Biochemist: The target is HspQ, a bacterial heat shock protein, and the binder is a 69-residue miniprotein.

Target sequence: MASSNNAKFSIGETVKHRHFDFRGVIYDVDFEFNNSEEWYQSIPKDVRPRKDQPFYHLLAESNDVTYEAYVSEQNLLLDKSKEPVKHPLIEEIFSGKKGSNYFKISN

Starting binder: QKLLLNKKDSERFNMAQSQADALYILMQRELKEAGDDKEKRKEIKDKYAEKFKPLEERMADIKKQAQNQ

Folding the sequences together gives this model.
């Protein structure tokens, strides 16, 4: 059984994609796949990520867009850059930043 | 500064990225089998460039539609 302790990354951490030039801040974690079957089936069968791993919701940026992304753990690396992620929703979700980590004040 | 995609366009964009990532993995498997054979490696990269092209076009179309809203 996957537990919260098995997730490699946490809410507020900045991550980058292993292969493509985009990065983002994690704002939610699914400890196993929890998106649409249409999304999952769009990926060729022999390279679909396993459903029994964490998937992350990102406030993401690339060269010319900001968006929300859903990415499997196997495709992410920690982004140790101190450069802020420039996503408009960052300030709605997080209160501040320390290094590469964003934090929020919970209720 | 950067174009903010809405939730629908974000999902479509992210789906195209995920398909491109899958193609990248397949390409890397073929490159591994080719080893140091520079001619085979170029053939593989050219083949996958053609497979990446429609996904890149789809992502560009999504951005163009979002700019016109």
């Amino acid at each position: 059984m996957a537990s919260s302790n098995n997730a490699k990354f946490s809410i507020g951490e900045t991550v980058k994609h292993r292969h493509f030039d985009f990065r983002g801040v994690i704002y939610d974690v699914d400890f196993e796949f929890n998106n649409s079957e249409e999304w999952y089936q769009s990926i060729p069968k022999d390279v679909r990520p396993r459903k029994d791993q964490p998937f992350y919701h990102l406030l993401a940026e690339s060269n010319d867009v900001t968006y929300e992304a859903y990415v499997s753990e196997q495709n992410l690396l920690l982004d140790k850059s101190k450069e802020p992620v420039k996503h408009p929703l960052i300030e709605e979700i997080f209160s501040g930043k320390k290094g590469s980590n964003y934090f929020k004040i919970s209720n | 500064q950067k174009l903010l995609l809405n939730k629908k366009d974000s999902e479509r964009f992210n789906m195209a990225q995920s398909q491109a990532d899958a193609l990248y993995i397949l390409m890397q498997r073929e490159l591994k089998e080719a080893g140091d054979d520079k001619e085979k490696r170029k053939e593989i990269k050219d083949k996958y460039a053609e497979k990446f092209k429609p996904l890149e076009e789809r992502m560009a179309d999504i951005k163009k539609q979002a700019q016109n809203q």

Where do they meet?

Structural biologist: The binder's N-terminal loop pairs with a target strand around Thr66. Its first helix runs across the target's Tyr67 and Phe20 toward Pro44 and Val47. All structures and outcomes here come from computation, not from experiment.

Biochemist: What does S10W do? The binder's Ser10 touches the target's Tyr67 and Glu68, hydrogen-bonding to the Glu68 backbone.

Structural biologist: It is predicted to destabilize the complex greatly, and no reliable pose emerges. Tryptophan probably cannot fit where serine sits so close to the strand.

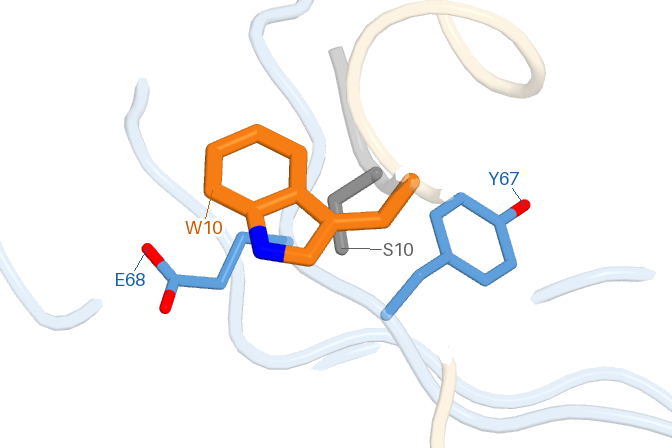
S10W near target Tyr67 and Glu68, with the old side chain gray, the new one orange and target residues blue. These views use one predicted model apiece and draw its polar contacts as dashes; a bond that most other predictions lack is treated as absent in the text.

Biochemist: And L5S? Leu5 rests on the target's Val65 and Tyr67 and pairs its backbone with Thr66.

Structural biologist: The prediction is a large destabilization, with no trustworthy placement of the binder. Serine could still pair backbones, so the missing hydrophobic bulk is the likelier cause.

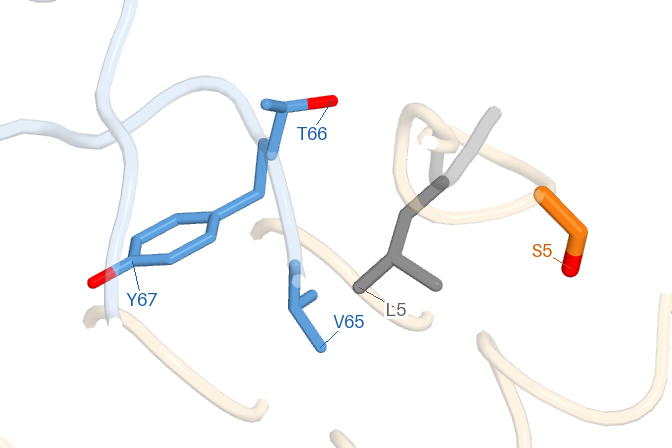
L5S beside target Val65, Thr66 and Tyr67.

Biochemist: L4Y changes its neighbor, which lies against the target's Thr66 and Pro88.

Structural biologist: This candidate is predicted to stabilize the complex and becomes the parent, the design that further changes build on. Tyr4 trades Thr66 for His87 and keeps Pro88. An aromatic ring plausibly suits those two rings, outweighing minor packing losses elsewhere.

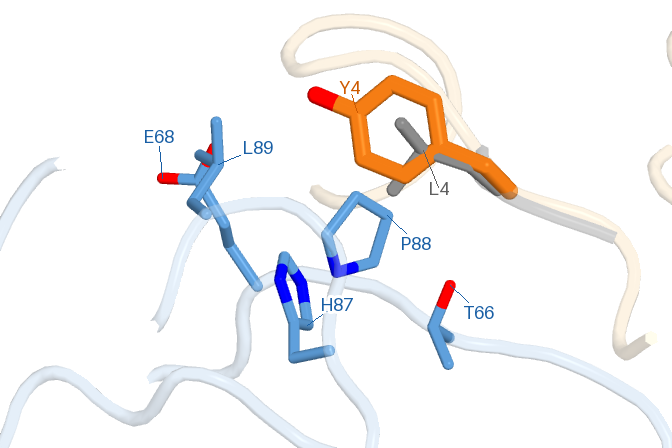
L4Y with target Thr66, His87 and Pro88.

Biochemist: What about Y24I, where the binder's tyrosine touches the target's His19?

Structural biologist: Predicted stability is about the same, so the parent stays. Ile24 contacts the target's Phe20 instead, perhaps an even exchange, and the binder's Asn14 gains a hydrogen bond to target Trp39.

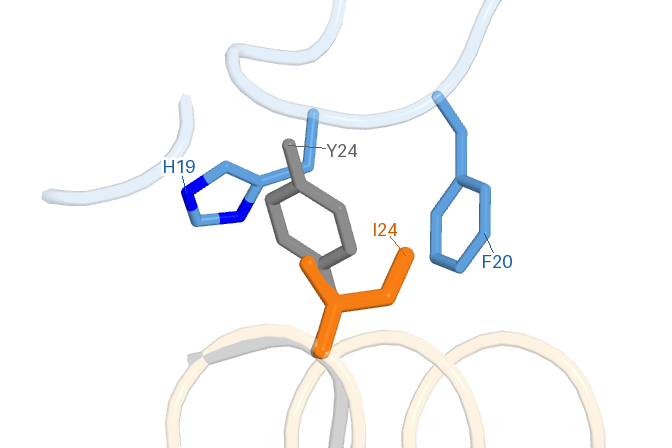
Y24I near target His19 and Phe20.

Biochemist: F13L replaces a ring lying on the target's Val65 and Tyr67.

Structural biologist: That is predicted to destabilize the complex. Leu13 reaches only Tyr67, and new contacts elsewhere do not compensate. Leucine seems too small to span both residues.

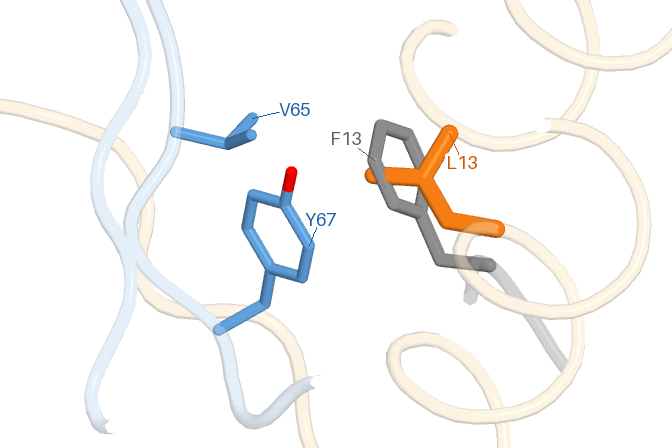
F13L against target Val65 and Tyr67.

Biochemist: How does A22P fare? Ala22 nestles against the target's Pro44 and Val47.

Structural biologist: The complex is predicted to be less stable. Pro22 keeps only Val47, which the binder's Ile25 no longer touches. Proline may crowd this spot and distort the helix.

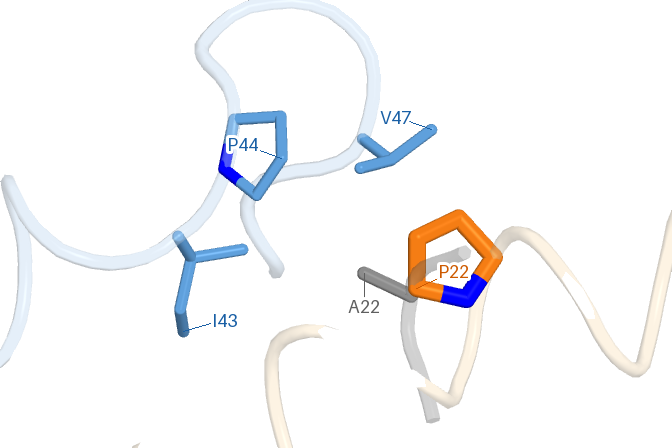
A22P facing target Ile43, Pro44 and Val47.

Biochemist: K63I is in the second helix, where lysine touches the target's Val65 and forms a salt bridge with Asp64.

Structural biologist: Destabilization is predicted. Ile63 retains Val65 but cannot pair with an acid, which suggests the charge matters.

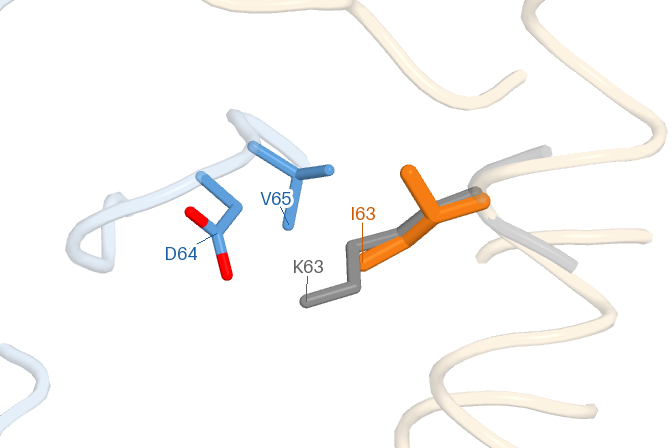
K63I near target Asp64 and Val65.

Biochemist: And K7N? Lys7 only grazes the target's Glu68.

Structural biologist: It is predicted to destabilize the complex. Asn7 grazes Glu68 too, so contacts do not explain it. Longer-range attraction between lysine and glutamate might be lost.

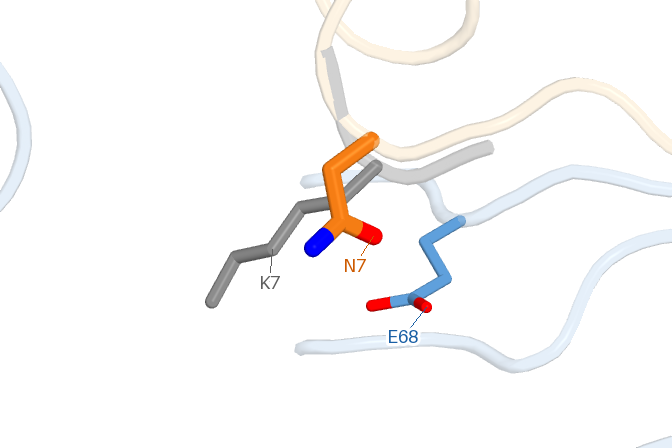
K7N near target Glu68.

Biochemist: F13M puts a flexible chain in place of the ring on the target's Val65 and Tyr67.

Structural biologist: The predicted loss of stability is large. Met13 misses Val65, as leucine does, and the binder's Ser10 also slips off Tyr67. Both results point to a need for a broad, rigid ring.

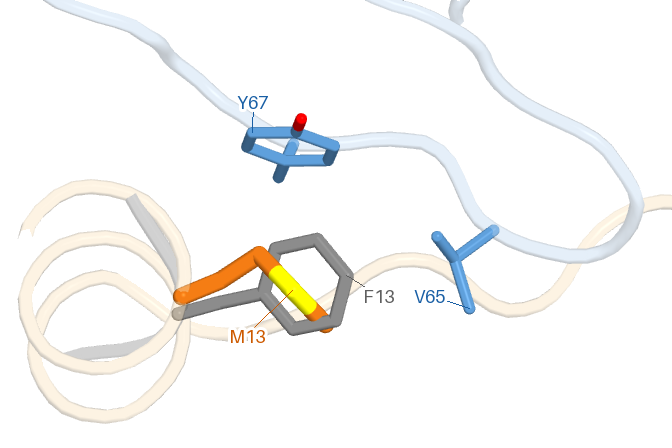
F13M against target Val65 and Tyr67.

Biochemist: What of N14L? Asn14 touches the target's Ala69 and hydrogen-bonds to the Tyr70 backbone.

Structural biologist: It is predicted to destabilize the complex severely, leaving no dependable pose. Leucine cannot make that bond and may bury a polar backbone group without a partner.

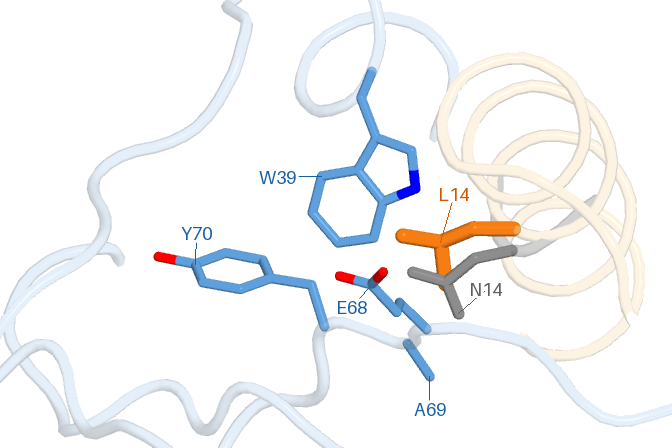
N14L among target Trp39, Ala69 and Tyr70.

Biochemist: A22V enlarges the alanine facing the target's Pro44 and Val47.

Structural biologist: A less stable complex is predicted. Val22 keeps both contacts, but the binder's Gln19 loses target Ser42, and Ile25 loses Val47. The bulk probably props the helix away.

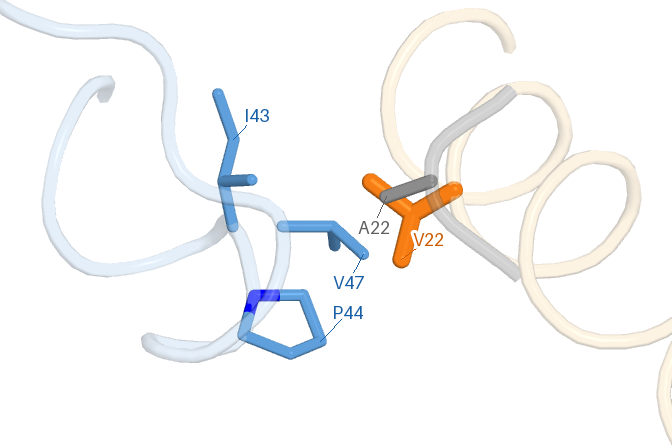
A22V facing target Ile43, Pro44 and Val47.

Biochemist: N14E puts an acid where asparagine meets the target's Ala69 and Tyr70 backbone.

Structural biologist: The change is predicted to destabilize the complex. Glu14 keeps Ala69 and hydrogen-bonds to the target's Trp39, but the Tyr70 bond goes, as does the packing of binder Gln17 on Tyr67. Polarity alone apparently cannot replace asparagine's short amide.

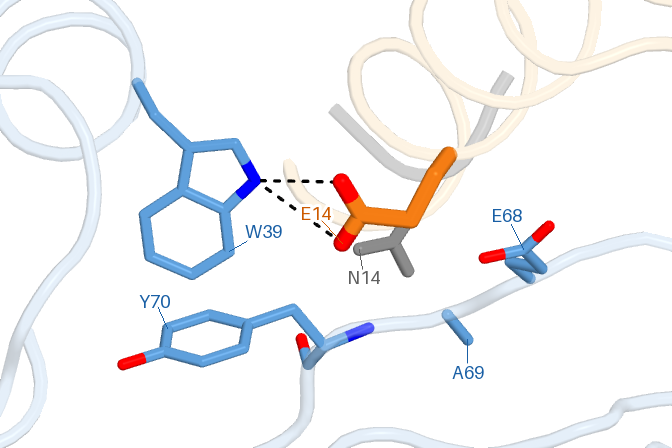
N14E among target Trp39, Ala69 and Tyr70.

Biochemist: A22G removes the methyl group that touches the target's Pro44 and Val47.

Structural biologist: It is predicted to stabilize the complex, and this candidate, carrying Tyr4 and Gly22, is the new parent. Gly22 only brushes those residues. Given the proline and valine results, space looks tight, and glycine may let the helix settle despite its usual cost to helix stability.

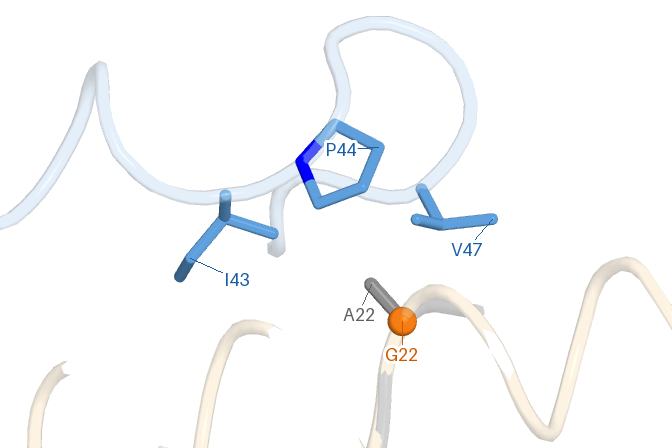
A22G facing target Ile43, Pro44 and Val47.

Biochemist: And L23N? Leu23 has only slight contact with the target's Pro44.

Structural biologist: Predicted stability hardly moves, and the parent stands. Asn23 is just as marginal, so the position probably contributes little.

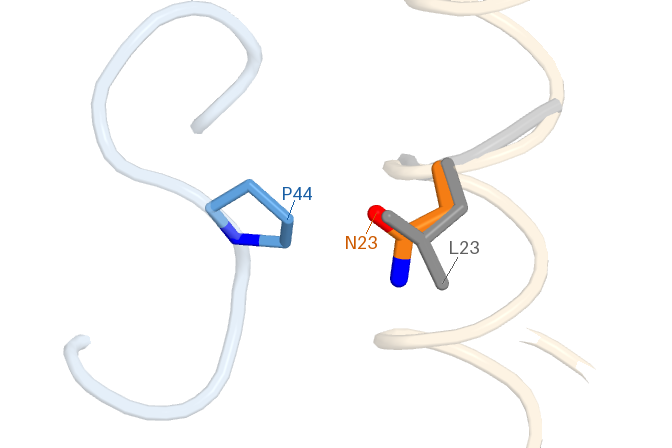
L23N near target Pro44.

Biochemist: E11Q removes a charge from a binder residue with no lasting target contact.

Structural biologist: The predicted effect is neutral, and the change is not kept. Gln11 finds no steady partner either.

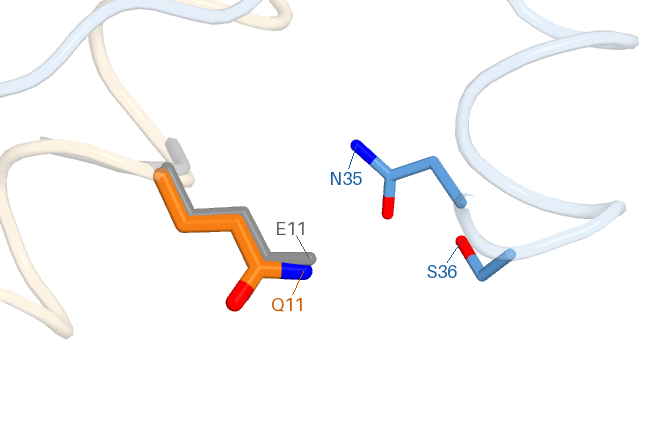
E11Q with target Asn35 and Ser36.

Biochemist: What happens with D21H? In the parent, Asp21 lies against the target's His17 and Phe20.

Structural biologist: It is predicted to stabilize the complex greatly and joins Tyr4 and Gly22 in the parent. His21 keeps both contacts, and also packs against and hydrogen-bonds to the target's His19. Elsewhere, binder Gln19 bonds to the target's Ser42 backbone and Leu5 regains Val65. A polar ring likely suits this aromatic cluster better than a carboxylate.

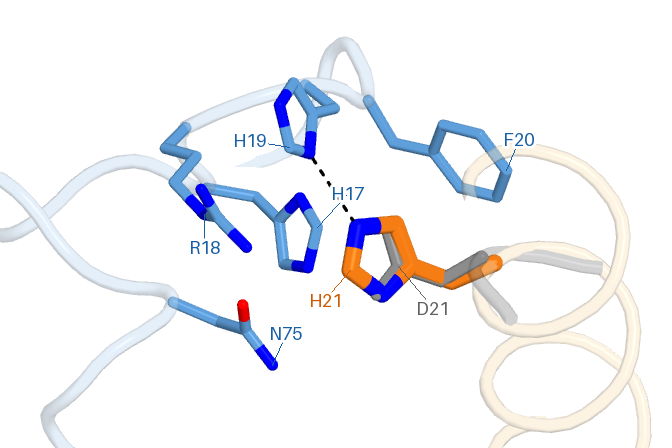
D21H among target His17, His19, Phe20 and Asn75.

Biochemist: I25L reshapes a side chain resting on the target's Val47.

Structural biologist: No appreciable change in stability is predicted, so Ile25 stays. Leu25 makes the same contact, and either hydrophobic shape seems to serve.

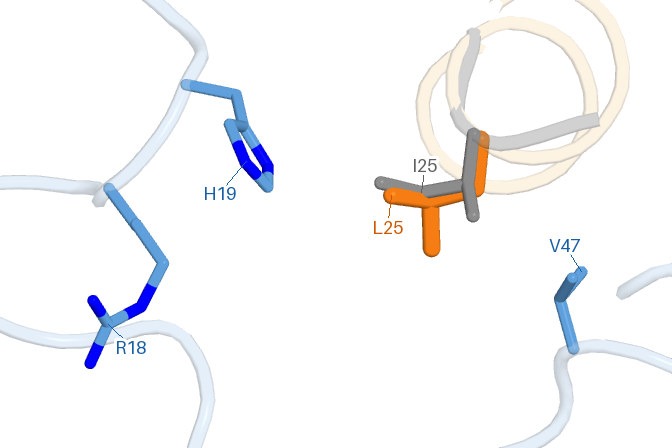
I25L with target Arg18, His19 and Val47.

Biochemist: And Y24Q? Tyr24 now covers the target's His19 and Phe20.

Structural biologist: This candidate is predicted to destabilize the complex. Gln24 keeps only Phe20, and binder Gln19 loses its bond to Ser42. Since isoleucine is tolerated in an earlier parent, hydrophobic surface may matter more than the ring itself.

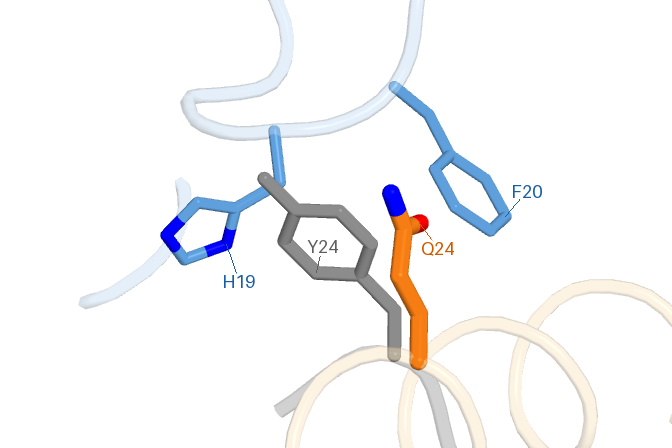
Y24Q near target His19 and Phe20.

Biochemist: Which design comes out best overall?

Structural biologist: The one combining L4Y, D21H and A22G. Its complex is predicted to be far more stable than the starting one, with a confidently modelled interface.

Final binder: QKLYLNKKDSERFNMAQSQAHGLYILMQRELKEAGDDKEKRKEIKDKYAEKFKPLEERMADIKKQAQNQ

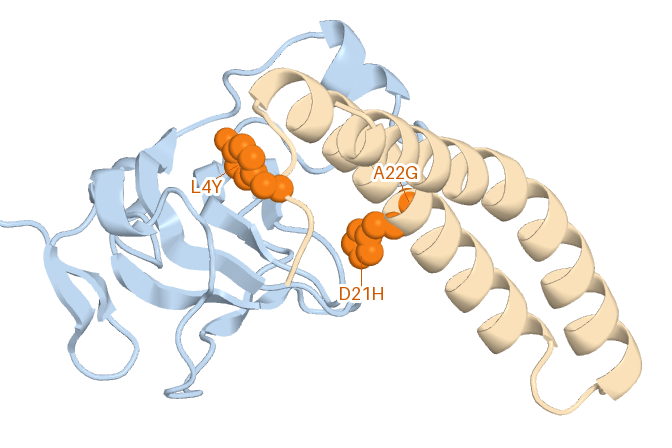
The final complex, with the target pale blue, the binder pale orange and the changed side chains as orange spheres.

Biochemist: So what does this target want from a binder?

Structural biologist: The predictions favor a loop paired with the target's strand, with hydrophobic Leu5 and aromatic Phe13 covering its Val65 and Tyr67, and Tyr4 reaching its His87 and Pro88. Along the binder's first helix, they favor small Ser10 and Asn14 bonding to target backbone, His21 among the target's rings, glycine at 22, and hydrophobic residues at 24 and 25. Lysines at 7 and 63 are preferred near the target's Glu68 and Asp64, while binder positions 11 and 23 look tolerant.

They disfavor bulk at binder positions 10 and 22, a small polar residue at 5, losing the ring at 13, leucine or glutamate at 14, glutamine at 24, and removing either lysine's charge.